Biochemist: This site on a bacterial DUF1330 domain-containing protein mixes charged and amide side chains with a few hydrophobic ones. How can a nanobody cover it and repay the polar groups for the water they lose?

The target is: MNQAKVFIVNSTSEADYKVYFVNFESDQKNHQLIAGGKLVKSKSEANVKVFMAKFSSDADIKIMRKNFPK

The starting nanobody is: EVQLVESGGGVVQPGGSLRLSCAASGFTISNYNMYWYRQAAGIERELIASIFPNVFPGYVDSVKGRFTISRDNSENTMYLQMNSLRAEDTGLYYCAARGEGYYYGPDSNSVYWGQGTLVTVSS

Backbone model:
């Protein structure tokens, strides 16, 4: 069992989740799917791929920047 | 040929339990990102749970604590244990698989879907 190793992709067809940043804790949704994970620099290192959605209505995950993997 | 077949749906009262199965053929589930989705009438399909290689299982907020996703690699089958069912859980439940395998063709990013199994929660 491992933490998520997250890579940001440029298309929804490659992504496991669509993500939208929110400003308040009460606006978060499903953020535990990736919270506590880490960003990786290459797709080959990743076990989770995310697409940064343009609209909150498109997102699977709404997360504060402080909780997004670093 | 890649195939996903869901089973285990049925009619259950609120507070009841069901266990869904997703039997896979044509690929090895332990190498794939696996998901459960559901679709209520008139609503777009929604993610409910995920199980990826070497990652803790993931749950959306509405099912966390009530549903458990798992897999049995020897049977090549994924499961969804659903407890404390509510009327809002009624819908068509689909399993899905996304491969990021080492052997690569034009479909390496494809998502495969099952045909769904119906869960009805009614009093």
């Amino acid at each position: 069992m491992n933490q998520a190793k997250v890579f940001i992709v440029n298309s929804t067809s490659e992504a496991d989740y669509k993500v939208y940043f929110v400003n308040f804790e009460s606006d978060q949704k499903n953020h535990q799917l990736i919270a506590g994970g880490k960003l990786v620099k290459s797709k080959s290192e990743a076990n989770v791929k995310v697409f940064m959605a343009k609209f909150s209505s498109d997102a699977d995950i709404k997360i504060m920047r402080k909780n997004f993997p670093k | 040929e890649v195939q996903l077949v869901e089973s285990g749906g049925g009619v259950v009262q609120p507070g009841g339990s069901l266990r869904l199965s997703c039997a896979a053929s044509g690929f090895t589930i332990s190498n794939y990102n696996m998901y459960w989705y559901r679709q209520a009438a008139g609503i777009e399909r929604e993610l409910i749970a995920s199980i990826f290689p070497n990652v803790f299982p993931g749950y959306v907020d509405s099912v966390k604590g009530r549903f458990t996703i798992s897999r049995d690699n020897s049977e090549n089958t994924m499961y969804l244990q659903m407890n404390s069912l509510r009327a809002e859980d009624t819908g068509l439940y689909y399993c899905a698989a996304r491969g990021e395998g080492y052997y690569y063709g034009p479909d390496s990013n494809s998502v495969y879907w099952g045909q769904g199994t119906l869960v009805t929660v009614s009093s």

Structural biologist: All the structures and binding effects here are computed, so however plausible, none is a measurement. Numbering runs sequentially along each chain, without an antibody scheme. Initially, binder Asn33, Tyr35 and Arg98 engage target Asp16, while binder Leu47, Ser50 and Phe52 meet target Tyr17.

Biochemist: What do Phe56Thr in CDR2 and Tyr104Arg in CDR3 do together?

Structural biologist: Predicted binding is improved, and this mutant becomes the working design. Phe56 lies against target Met1 and Asn2. Threonine gives up that packing, keeps the backbone hydrogen bond with Asn2 and adds a side-chain bond to its backbone, while binder Asn54 loses its own bond there. Neither residue at 104 makes a lasting contact, but the credit cannot be divided.

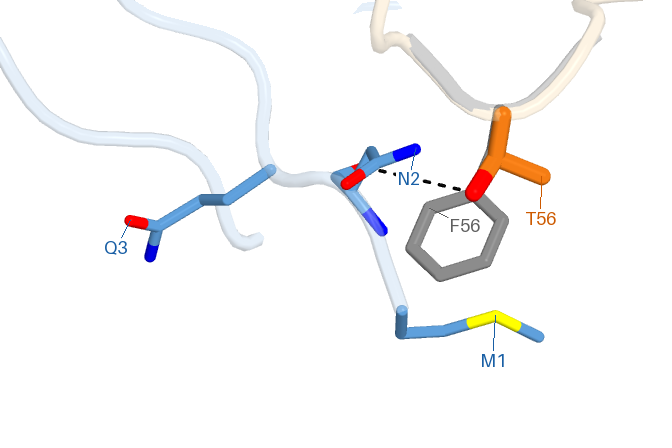
Phe56Thr near target Met1, Asn2 and Gln3, with the old side chain gray, the new one orange and target residues blue. Dashes in these pictures mark polar contacts in a single prediction; a bond that most other predictions lack is treated as absent in the text.

Biochemist: And Asn33Tyr with Tyr35Asn, in CDR1?

Structural biologist: The calculation strongly disfavors the pair. Both original residues hydrogen-bond to target Asp16, and the mutant has no reliable placement. Swapping short and long side chains probably misplaces the donors or crowds the site.

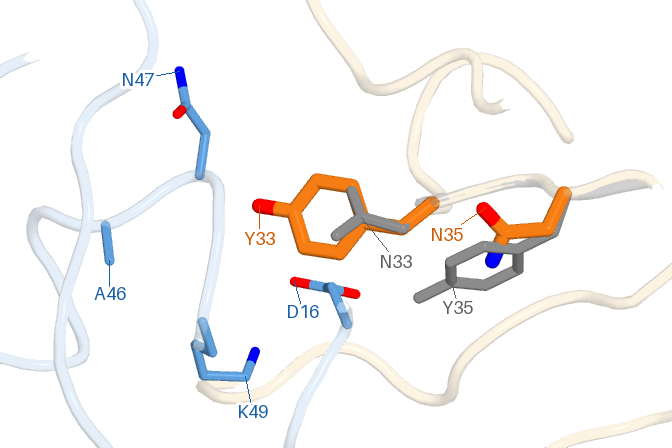
Asn33Tyr and Tyr35Asn, laid onto the earlier pose, with target Asp16, Asn47 and Lys49.

Biochemist: What about Asn33Phe with Arg98Pro in CDR3?

Structural biologist: Predicted binding is greatly reduced. Arg98 forms a salt bridge with target Asp16 and hydrogen-bonds to the backbone of target Ser13 and Ala15. The new geometry is uncertain, but neither replacement side chain can donate a hydrogen bond.

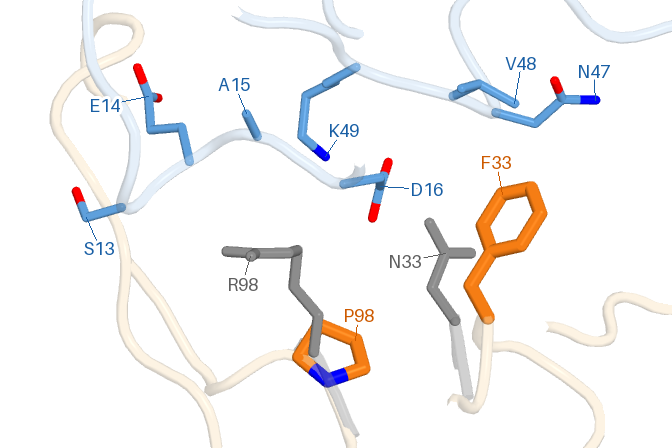
Asn33Phe and Arg98Pro, laid onto the earlier pose, with target Ser13, Ala15 and Asp16.

Biochemist: Suppose Arg98Asn comes with Asn54Glu in CDR2?

Structural biologist: That is disfavored. Asn54 only grazes target Asn2, Gln3 and Asn47, and the mutant's contacts are unresolved. Losing arginine's charge and reach is a plausible cause, though the glutamate may contribute.

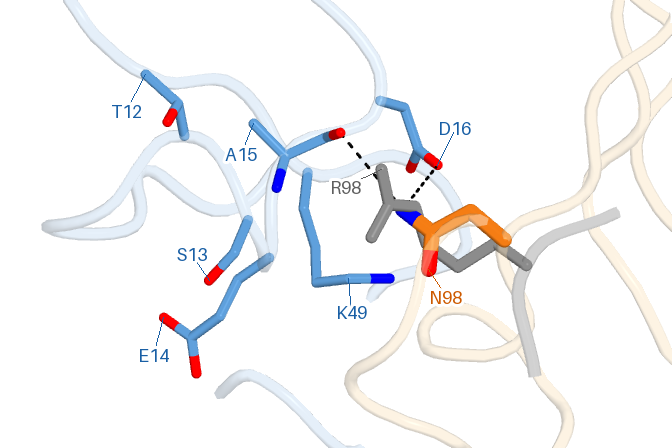
Arg98Asn with target Ser13, Ala15 and Asp16.

Biochemist: How does Ser50Tyr in CDR2 fare?

Structural biologist: It sharply reduces predicted binding. Serine hydrogen-bonds to target Tyr17, whereas the mutant finds no convincing fit. Tyrosine keeps a hydroxyl, but on a ring probably too large for the space.

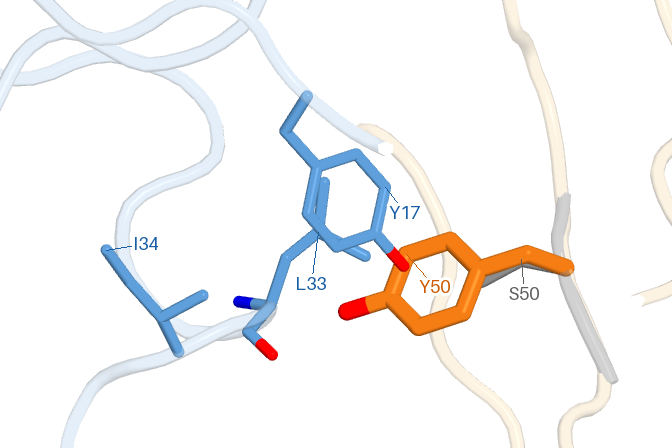
Ser50Tyr, laid onto the earlier pose, with target Tyr17, Leu33 and Ile34.

Biochemist: And Asn33Phe alone?

Structural biologist: It is strongly disfavored, even with Arg98 intact. No dependable complex emerges, but a phenyl ring cannot replace the amide's hydrogen bond to target Asp16 and may shield that charge from water.

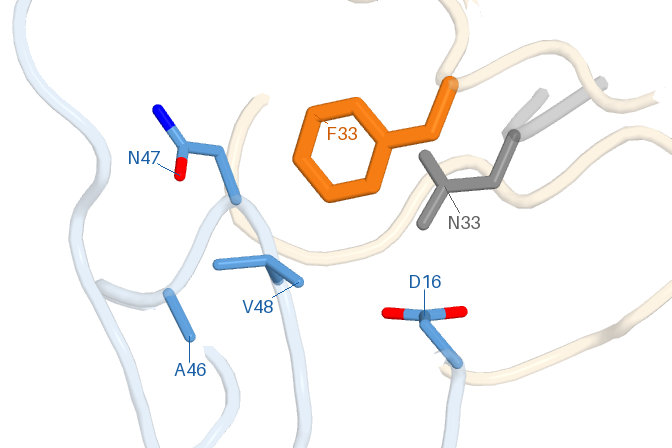
Asn33Phe with target Asp16, Asn47 and Val48.

Biochemist: What happens with Tyr102Ser in CDR3?

Structural biologist: The calculation favors it, so it joins the working design. Neither tyrosine nor serine touches the target consistently, leaving the gain unexplained by contacts.

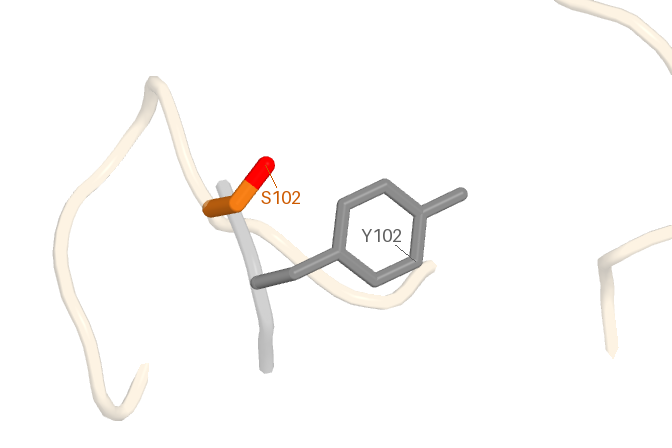
Tyr102Ser, with no target residue close enough to draw.

Biochemist: And Gly58Ile in CDR2?

Structural biologist: Predicted binding is much reduced. Glycine just brushes target Leu33, and the mutant cannot be placed with confidence. There may be no room for a branched side chain.

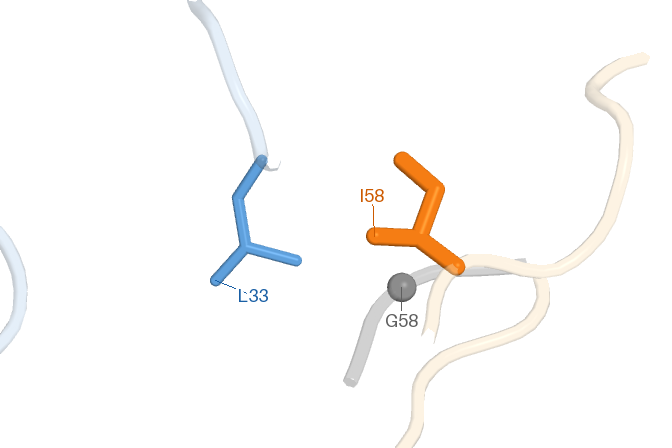
Gly58Ile beside target Leu33.

Biochemist: What does Pro53Gln do in the same loop?

Structural biologist: It is disfavored. Both residues make only glancing contact with target Asn47. The backbone of binder Asn54 gains a hydrogen bond to that residue, while binder Asn109 loses its packing against target Glu14, suggesting a shift in fit.

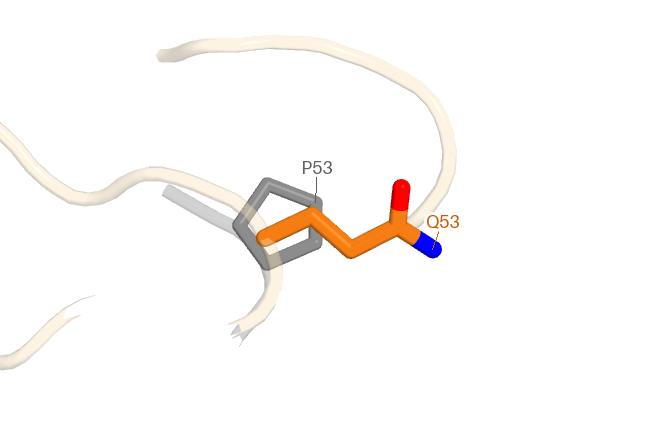
Pro53Gln, with no target residue near enough to show.

Biochemist: And Pro53Val?

Structural biologist: Predicted binding is reduced here too. The faint contact with target Asn47 persists, so it explains little. Both replacements may lose a loop shape that proline's ring supports.

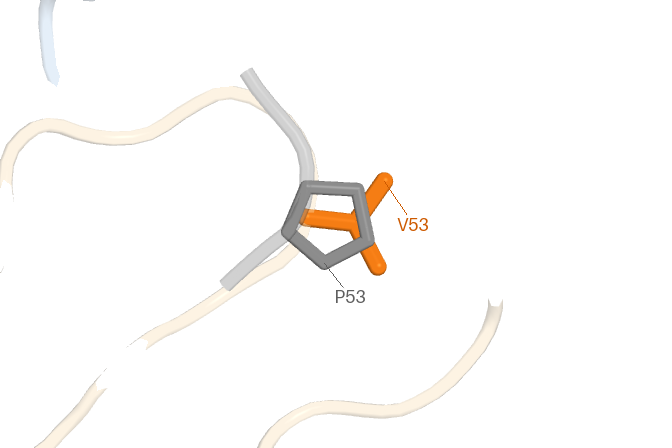
Pro53Val, with no target residue within drawing range.

Biochemist: What about Thr56Pro?

Structural biologist: Predicted binding is essentially unchanged, and threonine stays. Proline trades the hydrogen bonds with target Asn2 for packing, while the backbone of binder Asn54 gains a bond to target Asn47. These effects may offset one another.

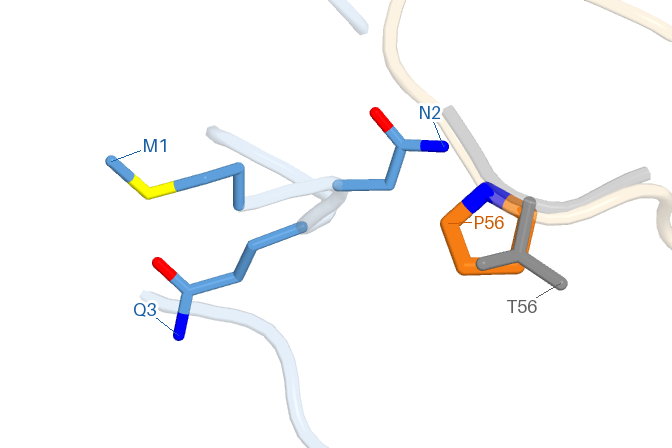
Thr56Pro with target Met1, Asn2 and Gln3.

Biochemist: How does Gly58Tyr compare?

Structural biologist: It is heavily disfavored. Glycine's light touch on target Leu33 gives way to an uncertain arrangement, perhaps because the ring cannot fit.

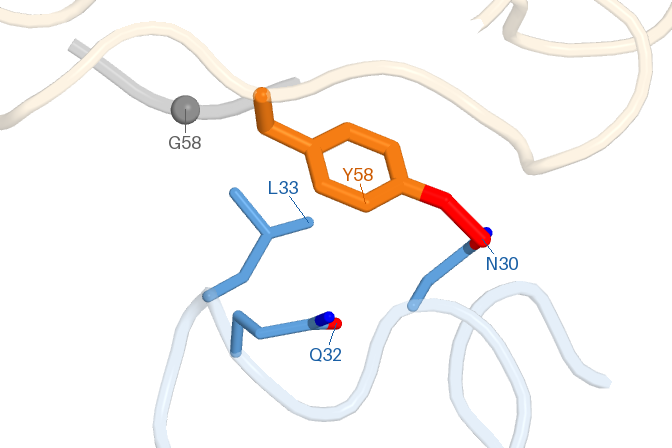
Gly58Tyr with target Asn30, Gln32 and Leu33.

Biochemist: And Gly58His?

Structural biologist: Again, predicted binding is greatly reduced, with no trustworthy pose. A smaller, more polar ring seems no remedy beside target Leu33.

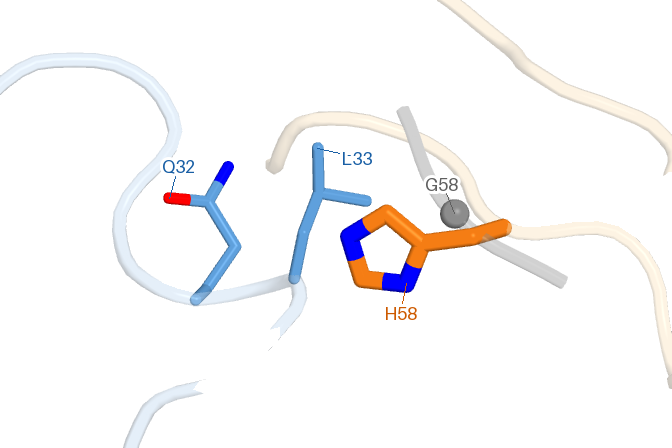
Gly58His with target Gln32 and Leu33.

Biochemist: What of Asn33Ala with Asn109Gln in CDR3?

Structural biologist: The pair is strongly disfavored, and its contacts cannot be assigned. Alanine removes the amide that bonds to target Asp16, while glutamine lengthens a side chain resting on target Glu14. The other Asn33 mutants make the lost amide a suspect, but neither change is isolated.

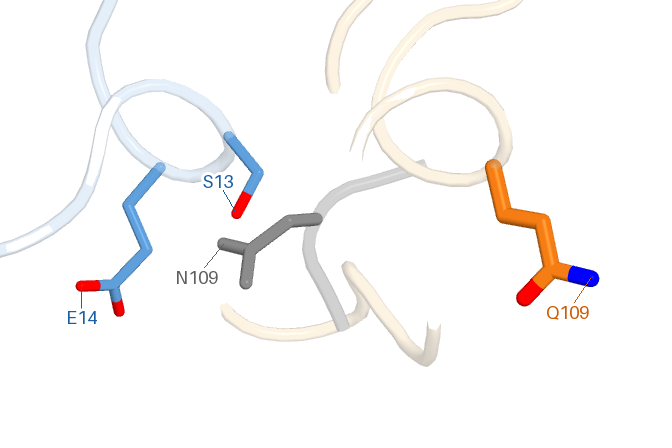
Asn109Gln, laid onto the earlier pose, with target Ser13 and Glu14.

Biochemist: And Gly58Val?

Structural biologist: This also reduces predicted binding steeply, leaving no settled complex. Every replacement tried suffers, suggesting either tight space near target Leu33 or a backbone shape that needs glycine.

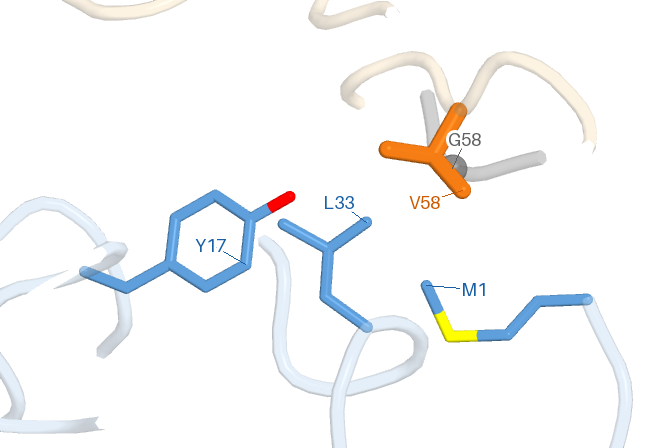
Gly58Val with target Met1, Tyr17 and Leu33.

Biochemist: What does Tyr35Leu do in CDR1?

Structural biologist: It improves predicted binding and enters the working design. Tyrosine hydrogen-bonds to and presses against target Asp16, which leucine scarcely reaches. However, binder Asn33 gains a bond to the backbone of target Asn47, and binder Arg98 now nestles against target Ala15 and Asp16. Leucine may let these neighbors settle closer. The earlier Tyr35Asn is no clean comparison, because that mutant also lacks Asn33.

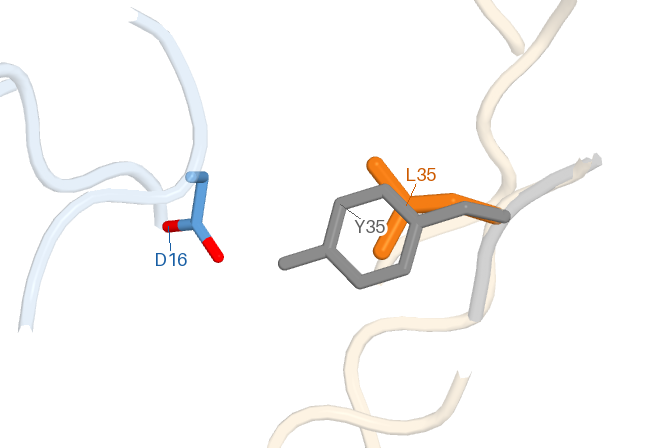
Tyr35Leu beside target Asp16.

Biochemist: And Phe52Leu in CDR2?

Structural biologist: The calculation strongly disfavors it. Phenylalanine covers target Asp16, Tyr17 and Val48, but leucine misses Val48. Binder Asn33 loses its bond to target Asn47, binder Arg98 loses its packing on Asp16, and binder Glu44 approaches the like-charged target Asp58. New packing, of binder Leu47 on target Asp60 and binder Ser50 on Tyr17, apparently cannot compensate. The broad ring may set how the whole nanobody sits.

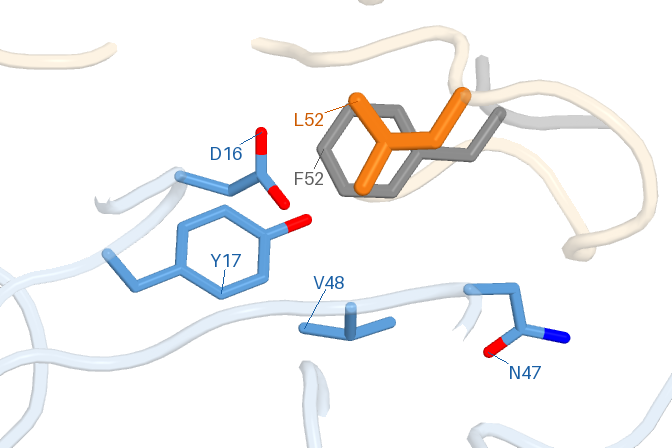
Phe52Leu with target Asp16, Tyr17, Asn47 and Val48.

Biochemist: Which design comes out best overall?

Structural biologist: The one carrying Tyr35Leu, Phe56Thr, Tyr102Ser and Tyr104Arg. Its predicted binding is greatly improved over the start, and its interface is modelled with confidence.

Its sequence is: EVQLVESGGGVVQPGGSLRLSCAASGFTISNYNMLWYRQAAGIERELIASIFPNVTPGYVDSVKGRFTISRDNSENTMYLQMNSLRAEDTGLYYCAARGEGSYRGPDSNSVYWGQGTLVTVSS

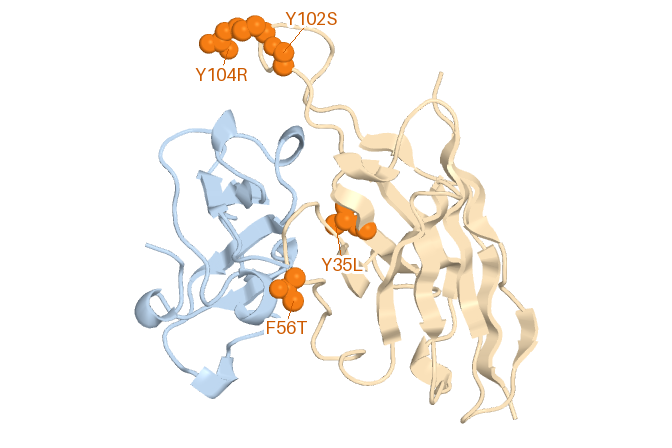
The whole final complex, with the target pale blue, the binder pale orange and side chains that differ from the start as orange spheres.

Biochemist: So what does this target want from a binder?

Structural biologist: The predictions favor a small amide at binder position 33 and a long cation at 98, both serving target Asp16. Around target Tyr17 they favor an aromatic ring at binder 52 and a small hydroxyl at 50. The framework also makes contacts that no mutant tests: Leu47 with target Tyr17, and Val60 and Asp61 with target Asn30.

Elsewhere on the binder, they prefer leucine to tyrosine at 35 and serine to tyrosine at 102, accept threonine or proline at 56, and retain Pro53 and Gly58. They argue against rings at 33 or 50, added bulk at 58 and trimming Phe52. A residue with little contact can be hard to replace, while one with a hydrogen bond can be expendable.